# Designing a minibinder against tRNA pseudouridine synthase B

A lone glutamate stands out at this site, the only acidic residue on a largely helical surface of hydrophobic side chains, arginines and a lysine. The target is tRNA pseudouridine synthase B from an unclassified member of the Elusimicrobiota, and the sequence used may be just one domain of it. The structures and binding effects described here are all model predictions, so experiments could show something different.

Target sequence: MLPDPGGIGSSAGAGRTDFLAAGAVSGMLLFDKPEGWTSHDAVAAFRRMLPKGAKVGHCGTLDPLATGLLILLVGPCTRLQARMQGLDKVYAGRVRLGLTTDTGDVTGKVLETRPVPELSLERIQACLDGLRGTVEAPAPAYSAVKHKGKALYKYARAGIVVPAKPRTCTVYSWSALSLASPDFEHRLTCSSGTYVRSLAELAGARLGCGATVLTLRRERIAGFRVEDSLTLEAAKRLDGASLRRLLTSSLVRLGEALAAKP

Starting binder, 78 residues: IDYSALFPYVDARMRAGMRRNREQNAREFEQIRRDAAESGDGASSEEQLRRKIREANQQEKDLMLALELIRQQFQLLE

Here is the predicted structure of the unmutated complex.
């Protein structure tokens, strides 16, 4: 009896309920994921904004430490998830020299600290230039890559060493933007499935001091830009009509982007 | 918003993109065949070509799915 909770829909508001009761809609959301969130946290947050049973998926994992562009698919267009995951990416951030960690970023356990040589931005750029093109680098131990049906991070958490298998990625461009030793700022354009953590470690090894990721931001997925994404606060302010309009226009943008040449 | 008036423009743009993709893929496939003939590495090139054809076919399927979803959503909003 009771808590037919005043019978009045959810706290999400009557306008959103009326919008979606007319029928299922499909579309894409460009979200600027905040630091600390998993990609799954973002999916869950947006699913709660939608009627029960709505499909929501993401189009390429961002680590919790990372910020920036996370593409979410809503409704029937989730059938395009694999296509979207395969798109090229642009990343930017800072790399810490002289440090290696078990995760490949500064949130992990320190494995080694080494003196950082006196480096110029030009020398760092020359190193990054040597890593352009087809690159073989293993997936990080703390990743969702599978070995014998189990994600690598599960082995790493159990202390089990798994032999590294090479993985191929393509680095289209990699720029060193500034240097404030022991950190340098960079921007990387690369194929899907590239682990920036692994590339940073390769660069650090070639520079002779090791390196790990300090900050990471995904700026683009193909032609989709983080500048065009929603913050969480902006997303919370959408009413049902605005959400329907956004999803419809974004579905058109997605279709046209896929039709534009890779 | 008059979605029935808008859809033909979206349809035309996406189908033009599909035609461009087909033309570019055809050039790429021919280049792979020429490279194989010149280098003599036919087995590696045949594998590469098969992969590229599968990718092109999937690309077109994905574009047709996107176009159908747009058409359906425009109809739903009429």
């Amino acid at each position: 009896m009771l808590p037919d909770p005043g019978g009045i829909g959810s706290s999400a508001g009557a306008g959103r309920t009326d919008f979606l009761a007319a029928g299922a809609v499909s579309g894409m959301l460009l979200f600027d994921k905040p630091e600390g969130w998993t990609s799954h946290d973002a999916v869950a947050a947006f699913r709660r904004m939608l009627p029960k049973g709505a499909k929501v998926g993401h189009c390429g994992t961002l680590d919790p430490l990372a910020t920036g562009l996370l593409i979410l698919l809503v409704g029937p267009c989730t059938r395009l998830q694999a296509r979207m995951q395969g798109l090229d990416k642009v990343y930017a951030g800072r790399v810490r020299l002289g440090l290696t960690t078990d995760t490949g970023d500064v949130t992990g356990k320190v494995l080694e600290t080494r003196p950082v040589p006196e480096l110029s931005l030009e020398r760092i750029q020359a190193c990054l230039d040597g890593l352009r093109g087809t690159v073989e680098a293993p997936a990080p131990a703390y990743s969702a890559v599978k070995h014998k049906g189990k994600a690598l991070y599960k082995y790493a958490r159990a202390g089990i060493v798994v032999p590294a298998k090479p993985r191929t990625c393509t680095v289209y461009s990699w720029s060193a933007l500034s240097l404030a030793s022991p950190d340098f700022e960079h921007r990387l354009t690369c194929s899907s499935g590239t682990y920036v953590r692994s590339l940073a470690e390769l660069a650090g090894a070639r520079l002779g001091c090791g390196a790990t990721v300090l900050t990471l931001r995904r700026e683009r997925i193909a032609g989709f830009r983080v500048e065009d994404s929603l913050t969480l606060e902006a997303a919370k302010r959408l009413d049902g009509a605005s959400l329907r309009r956004l999803l419809t226009s974004s579905l058109v943008r997605l279709g046209e982007a896929l039709a534009a040449k890779p | 918003i008059d979605y029935s008036a808008l859809f033909p423009y979206v349809d035309a743009r996406m189908r033009a993109g599909m035609r461009r993709n087909r033309e570019q893929n055809a050039r790429e496939f021919e280049q792979i065949r020429r490279d194989a003939a010149e280098s003599g590495d036919g087995a590696s090139s045949e594998e590469q070509l098969r992969r590229k054809i599968r990718e092109a076919n999937q690309q077109e399927k994905d574009l047709m799915l996107a176009l159908e979803l747009i058409r359906q959503q425009f109809q739903l909003l009429e």

The binder's second helix supplies most of the starting contacts, running from D62, beside target L80 and R83, to L77, beside target R244 and T248. Its first helix adds V10, M14, Q24 and R13, which forms a salt bridge with that glutamate, target E256. Each trial makes one mutation in the parent sequence, meaning the best design so far, and is judged against it.

1. What is the predicted effect of D62->E on binding to the target? Binding suffers badly. In the parent sequence, D62 on the second helix rests against target L80 and R83, whereas the glutamate variant cannot be placed on the target with confidence. The charge is unchanged and the side chain is only one methylene longer, which suggests that reach matters here. D62 stays.

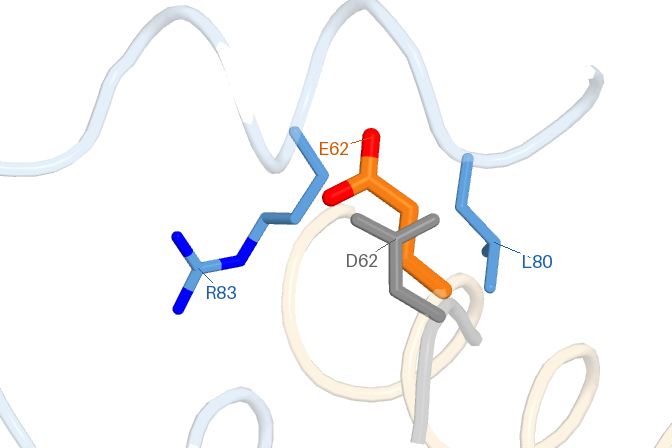
Close-up of D62->E with target L80 and R83, showing the old side chain in gray, the new one in orange and the target's residues in blue. Here and below, any dashes link polar atoms that lie close in one sampled model; the text goes by what most predictions agree on, which may be fewer bonds.

2. Is the E28->M variant predicted to be a stronger binder than the parent sequence? No, it comes out weaker. Position 28 lies on the first helix and makes no consistent contact with the target as either glutamate or methionine. The contacts therefore do not explain the drop, and the mutation is set aside.

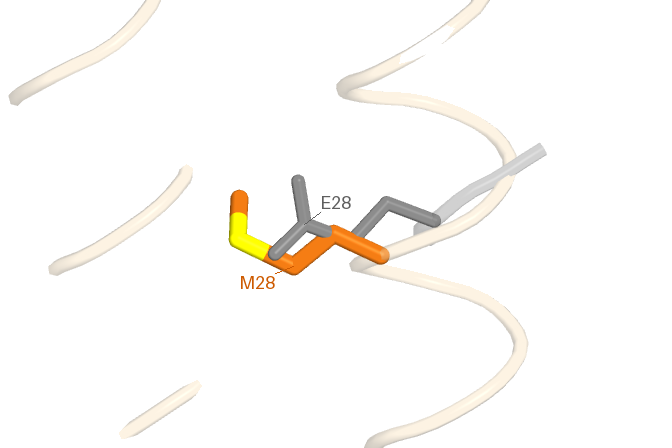
Close-up of E28->M, with no target residue near enough to be drawn.

3. Is the modelled effect of L65->G on affinity positive, negative or null? Strongly negative. L65, on the second helix, lies against target R79 and L80, where a leucine can cover both the other leucine and the hydrocarbon stem of the arginine. With glycine, the model finds no reliable binding arrangement. Losing that cover is a likely cause, and glycine also tends to loosen a helix. The leucine is kept.

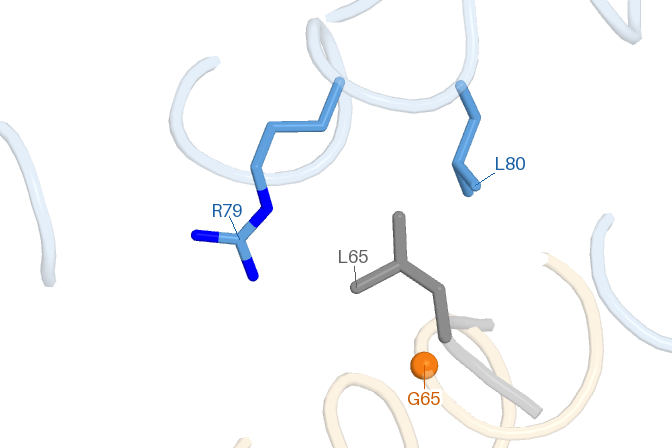
Close-up of L65->G with target R79 and L80.

4. Would I70->F be a predicted gain or loss for binding? A large loss. I70 on the second helix nestles against target L251 and V252, and the phenylalanine variant has no dependable position on the target. Both side chains are hydrophobic, so the inference is that this spot selects for size and shape, with a rigid ring fitting poorly where a compact, branched side chain sits well. I70 remains.

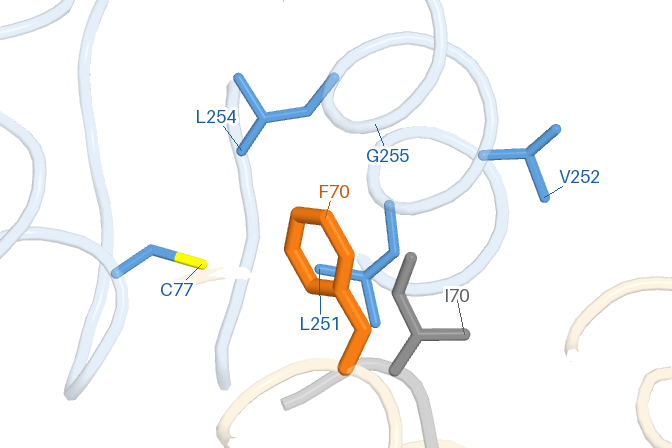
Close-up of I70->F with target C77, L251, V252, L254 and G255.

5. Does Q59->H do anything to computed binding? Yes, it strengthens it. Q59, on the second helix, only grazes target R83, L258 and K261. Histidine settles against R83 and P262 and hydrogen bonds to the target backbone at L258 and K261, while binder N21 also comes into contact with P262. The ring probably helps by offering both a flat surface and polar nitrogens where the target's helix gives way to a loop and backbone groups become available. H59 joins the parent sequence.

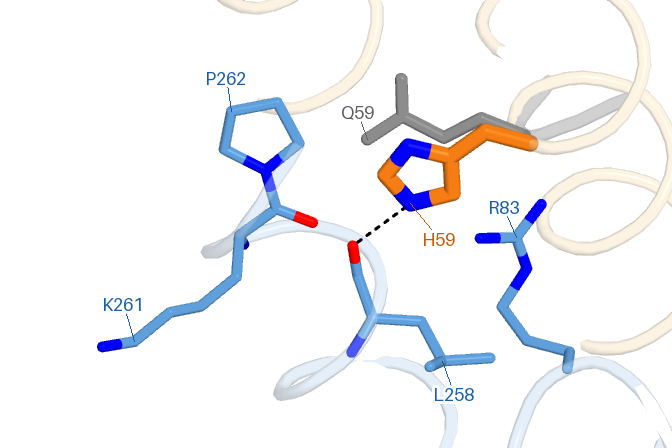
Close-up of Q59->H with target R83, L258, K261 and P262.

6. With H59 in place, how is D62->E expected to affect binding? Binding again suffers heavily. In this parent sequence, D62 forms a salt bridge with target R83 as well as touching L80 and R83. Glutamate could in principle make the same ion pair, yet the variant once more yields no trustworthy complex. The same result in both backgrounds supports the idea that the shorter aspartate holds its charge at a suitable distance, and it is retained.

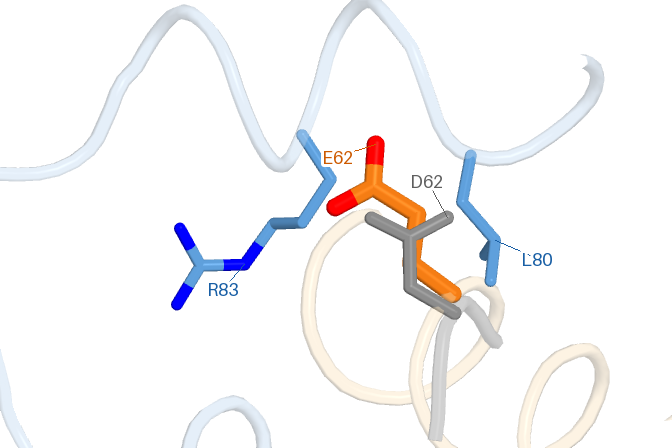
Close-up of D62->E in the H59 background, with target L80 and R83.

7. Does the model make the E55->Q variant a stronger binder than the parent sequence? No, a much weaker one. E55 on the second helix only brushes target R83, and glutamine has no lasting contact. Binder H59 gains a hydrogen bond to R83, but both H59 and N21 lose touch with target P262. Since the mutation removes a charge with little change in size, attraction to the arginine may matter more than so light a contact suggests. E55 is kept.

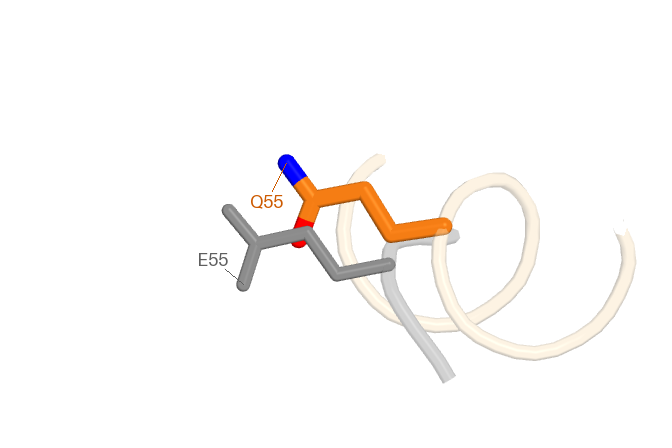
Close-up of E55->Q, with no target residue near enough to be drawn.

8. Is the predicted effect of R13->K on affinity positive, negative or null? Negative, by a wide margin. Lysine preserves the salt bridge from the first helix to target E256 and also lies against that residue, but the surrounding contacts change. Binder L6 reaches target V252 and binder Y9 hydrogen bonds to E256, while binder M14, N21 and I70 part from target E256, P262 and V252, respectively. Arginine's broad, flat charged group may hold the helices in a register that lysine does not. R13 stays.

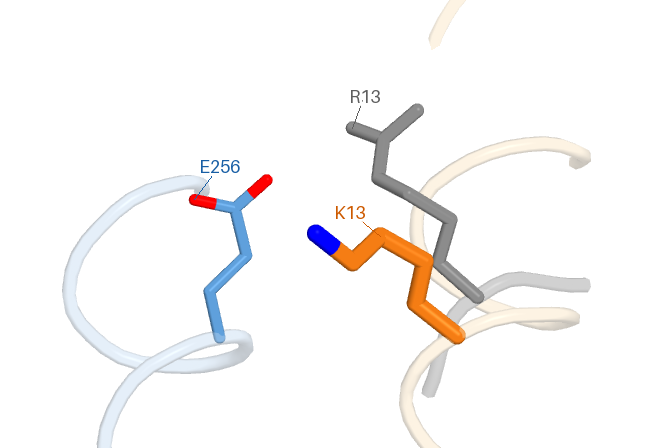
Close-up of R13->K with target E256.

9. Would L65->H count as a gain or a loss for modelled binding? A severe loss. The leucine's contacts with target R79 and L80 give way to a complex that the model cannot settle with any certainty. Histidine has the bulk that glycine lacks, but it is flat and polar, so bulk alone appears insufficient beside the hydrophobic L80. The mutation is dropped.

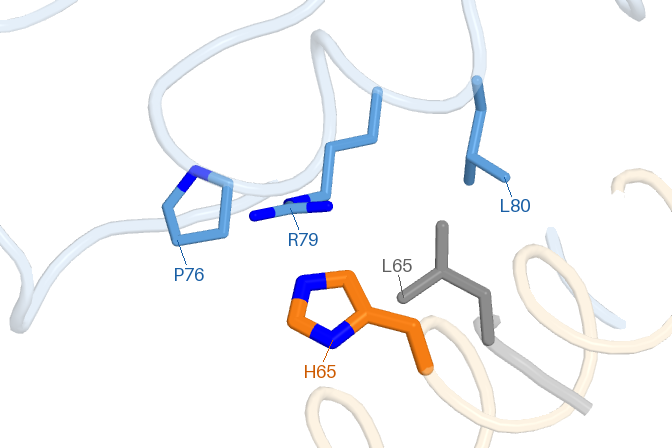
Close-up of L65->H with target P76, R79 and L80.

10. Does L63->N change predicted binding at all? Yes, it weakens it greatly. L63 on the second helix fits against target L258 and A259, whereas asparagine hydrogen bonds to target R83 and the binder shifts position. Binder V10 moves from target V252 to G255, M14 moves from target E256 to L258, and A66 meets target L80. The salt bridge between binder R13 and target E256 is lost. The leucine seems to be a hydrophobic anchor for which a new hydrogen bond is a poor exchange, and it is kept.

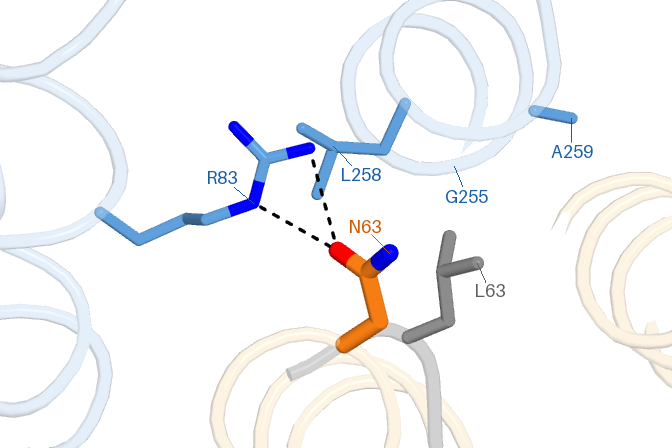
Close-up of L63->N with target R83, G255, L258 and A259.

11. What does L65->M do to expected binding? Binding suffers sharply. Methionine still touches target R79 but no longer L80. Farther off, binder M14 loses target E256, and binder N21 and H59 lose target P262. Taken with the glycine and histidine results, this suggests that even a hydrophobic side chain of similar size is not enough, and that leucine's branched tip is what spans R79 and L80. L65 remains.

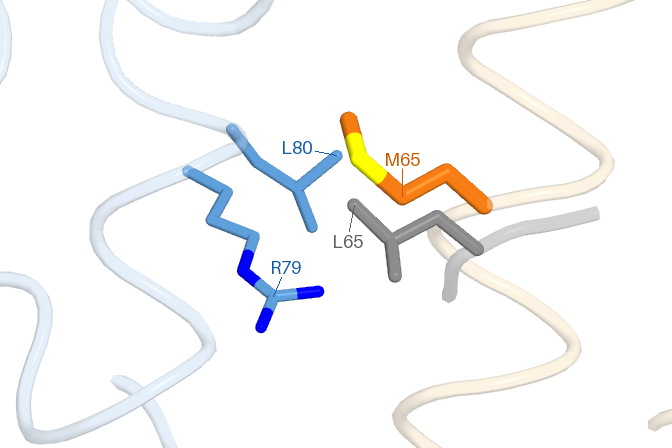
Close-up of L65->M with target R79 and L80.

12. Is the L69->I variant computed to bind more strongly than the parent sequence? No, more weakly. L69 on the second helix meets target P76 and C77, and isoleucine keeps both while adding L80. Binder Q24 gains contact with target K261, and binder Q73 hydrogen bonds to the backbone of target A24. However, binder M14 loses target E256 and A259, and binder N21 loses target P262. Branching closer to the backbone may nudge the binder enough to disturb its first helix, so extra local contact need not help overall. L69 is retained.

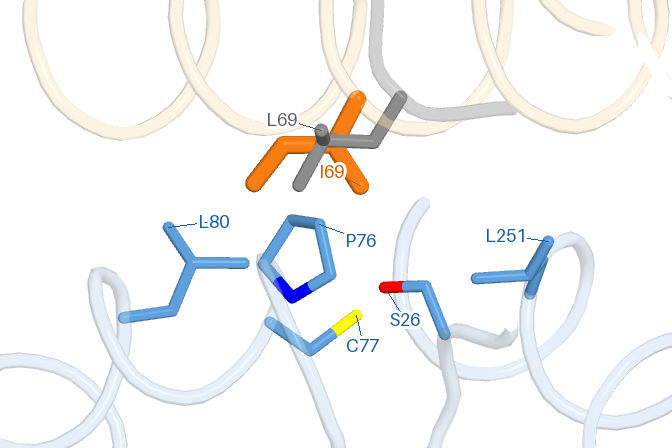
Close-up of L69->I with target S26, P76, C77, L80 and L251.

13. Does I70->G have a positive, negative or null effect on predicted affinity? A strongly negative one. Glycine removes the side chain that meets target L251 and V252, and no convincing docked arrangement emerges. With phenylalanine also faring badly, the position appears to need hydrophobic volume within limits, enough to fill the space without crowding it. I70 stays.

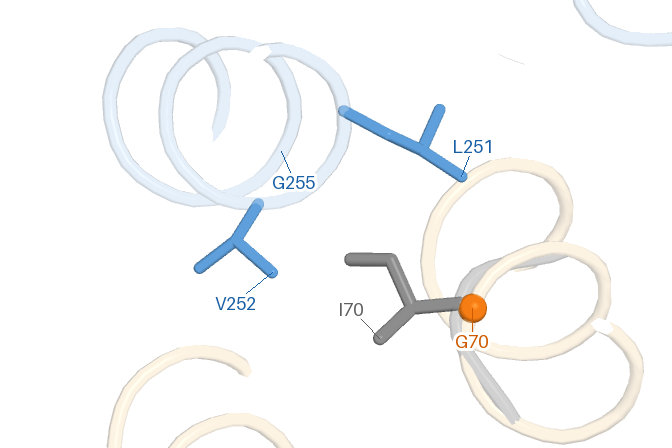
Close-up of I70->G, with the variant laid onto the parent sequence's pose, alongside target L251, V252 and G255.

14. Is N21->L expected to bring a gain or a loss in binding? A gain. N21 on the first helix touches target P262, and leucine covers both P262 and A259. Binder M14 gives up its contact with A259, and binder H59 its contact with P262. Alanine and proline offer nonpolar surfaces, which probably suit a leucine better than a polar amide, and leucine is also a better helix former. L21 is carried forward with H59.

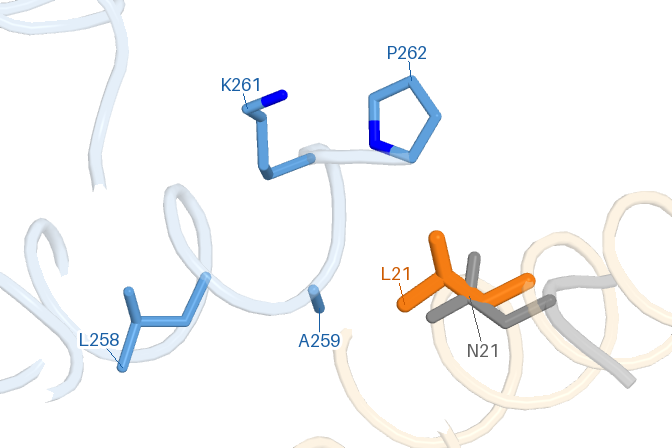
Close-up of N21->L with target L258, A259, K261 and P262.

15. Does N25->Y do anything to modelled binding? Not really, it is about neutral. N25, one turn beyond L21 on the first helix, has no regular partner on the target, and tyrosine only skims target P262. The ring probably buries too little surface to matter. The parent sequence is unchanged.

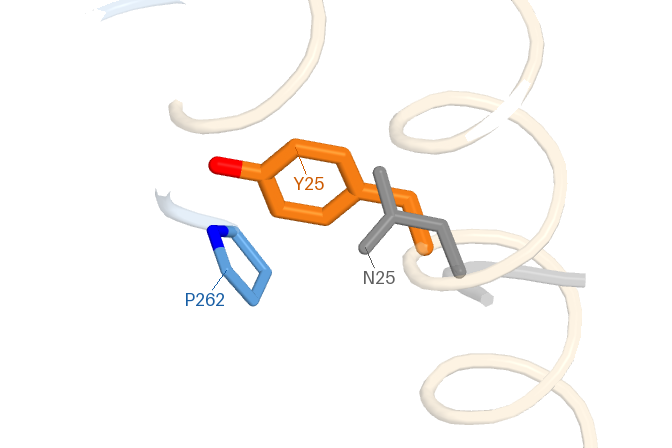
Close-up of N25->Y with target P262.

16. How does D11->R affect predicted binding? Binding is essentially unaltered. Neither side chain at this first-helix position holds a contact with the target, although the neighbouring binder residue V10 does. Tolerance of a full charge reversal fits a position that faces away from the interface. D11 stays.

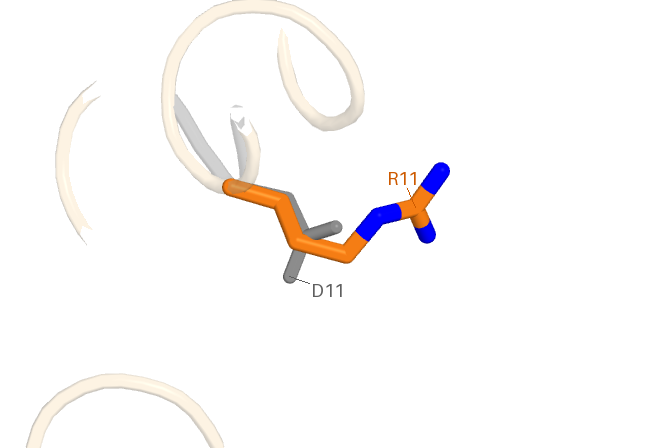
Close-up of D11->R, with no target residue near enough to be drawn.

17. With H59 and L21 present, is the E28->M variant a stronger predicted binder than the parent sequence? No, the two are roughly equivalent. Position 28 again stays clear of the target with either side chain, though binder H59 regains contact with target P262. The contacts do not show why this mutation is harmless here and harmful in the starting design. It helps in neither, and E28 is kept.

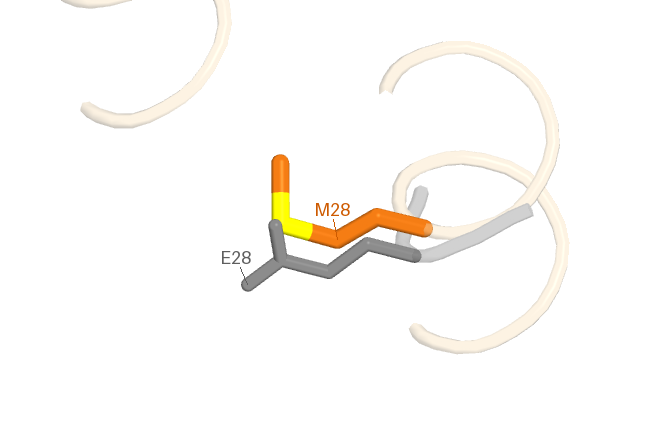
Close-up of E28->M in the H59 and L21 background, with no target residue near enough to be drawn.

The best design overall carries Q59->H and N21->L. It is predicted to bind far better than the starting design, and its interface is modelled with confidence.

Final binder sequence: IDYSALFPYVDARMRAGMRRLREQNAREFEQIRRDAAESGDGASSEEQLRRKIREANQHEKDLMLALELIRQQFQLLE

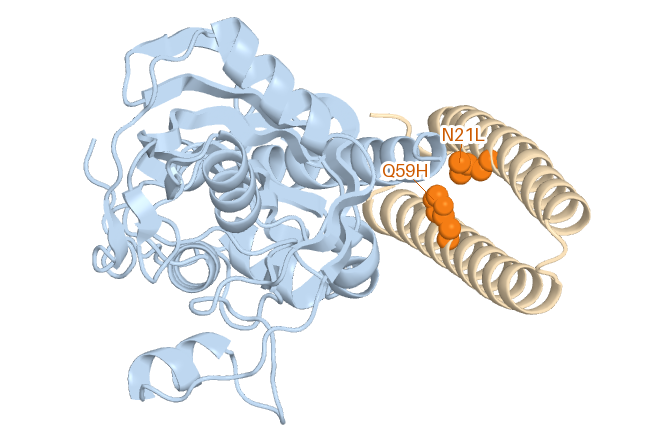
The whole final complex, with the target in pale blue, the binder in pale orange and the side chains that differ from the start as orange spheres.

For this target, the predictions favor a closely fitted hydrophobic face on the binder's second helix: L63 against target L258 and A259, L65 against R79 and L80, L69 against P76 and C77, and I70 against L251 and V252. Binder Q73 hydrogen bonds to target T248 and the backbone of S26, and binder Y3, V10, M14, F74, L76 and L77 extend the contact surface, though none of these is tested by mutation.

Around that face, the predictions favor a short acidic side chain at binder position 62 and a glutamate at 55, both toward target R83, and an arginine at 13 for target E256. Where the target's helix ends in a loop, they favor a histidine at binder position 59 that can hydrogen bond to the L258 backbone, and a leucine at 21 to cover target A259 and P262.

They argue against glycine, polar residues or an aromatic ring where these were tried in the hydrophobic face, and against assuming that a conservative swap is safe, since D62->E, E55->Q, R13->K, L65->M and L69->I all lower predicted binding. The mutations tried at binder positions 11, 25 and 28, which have little or no contact with the target, offer no predicted gain.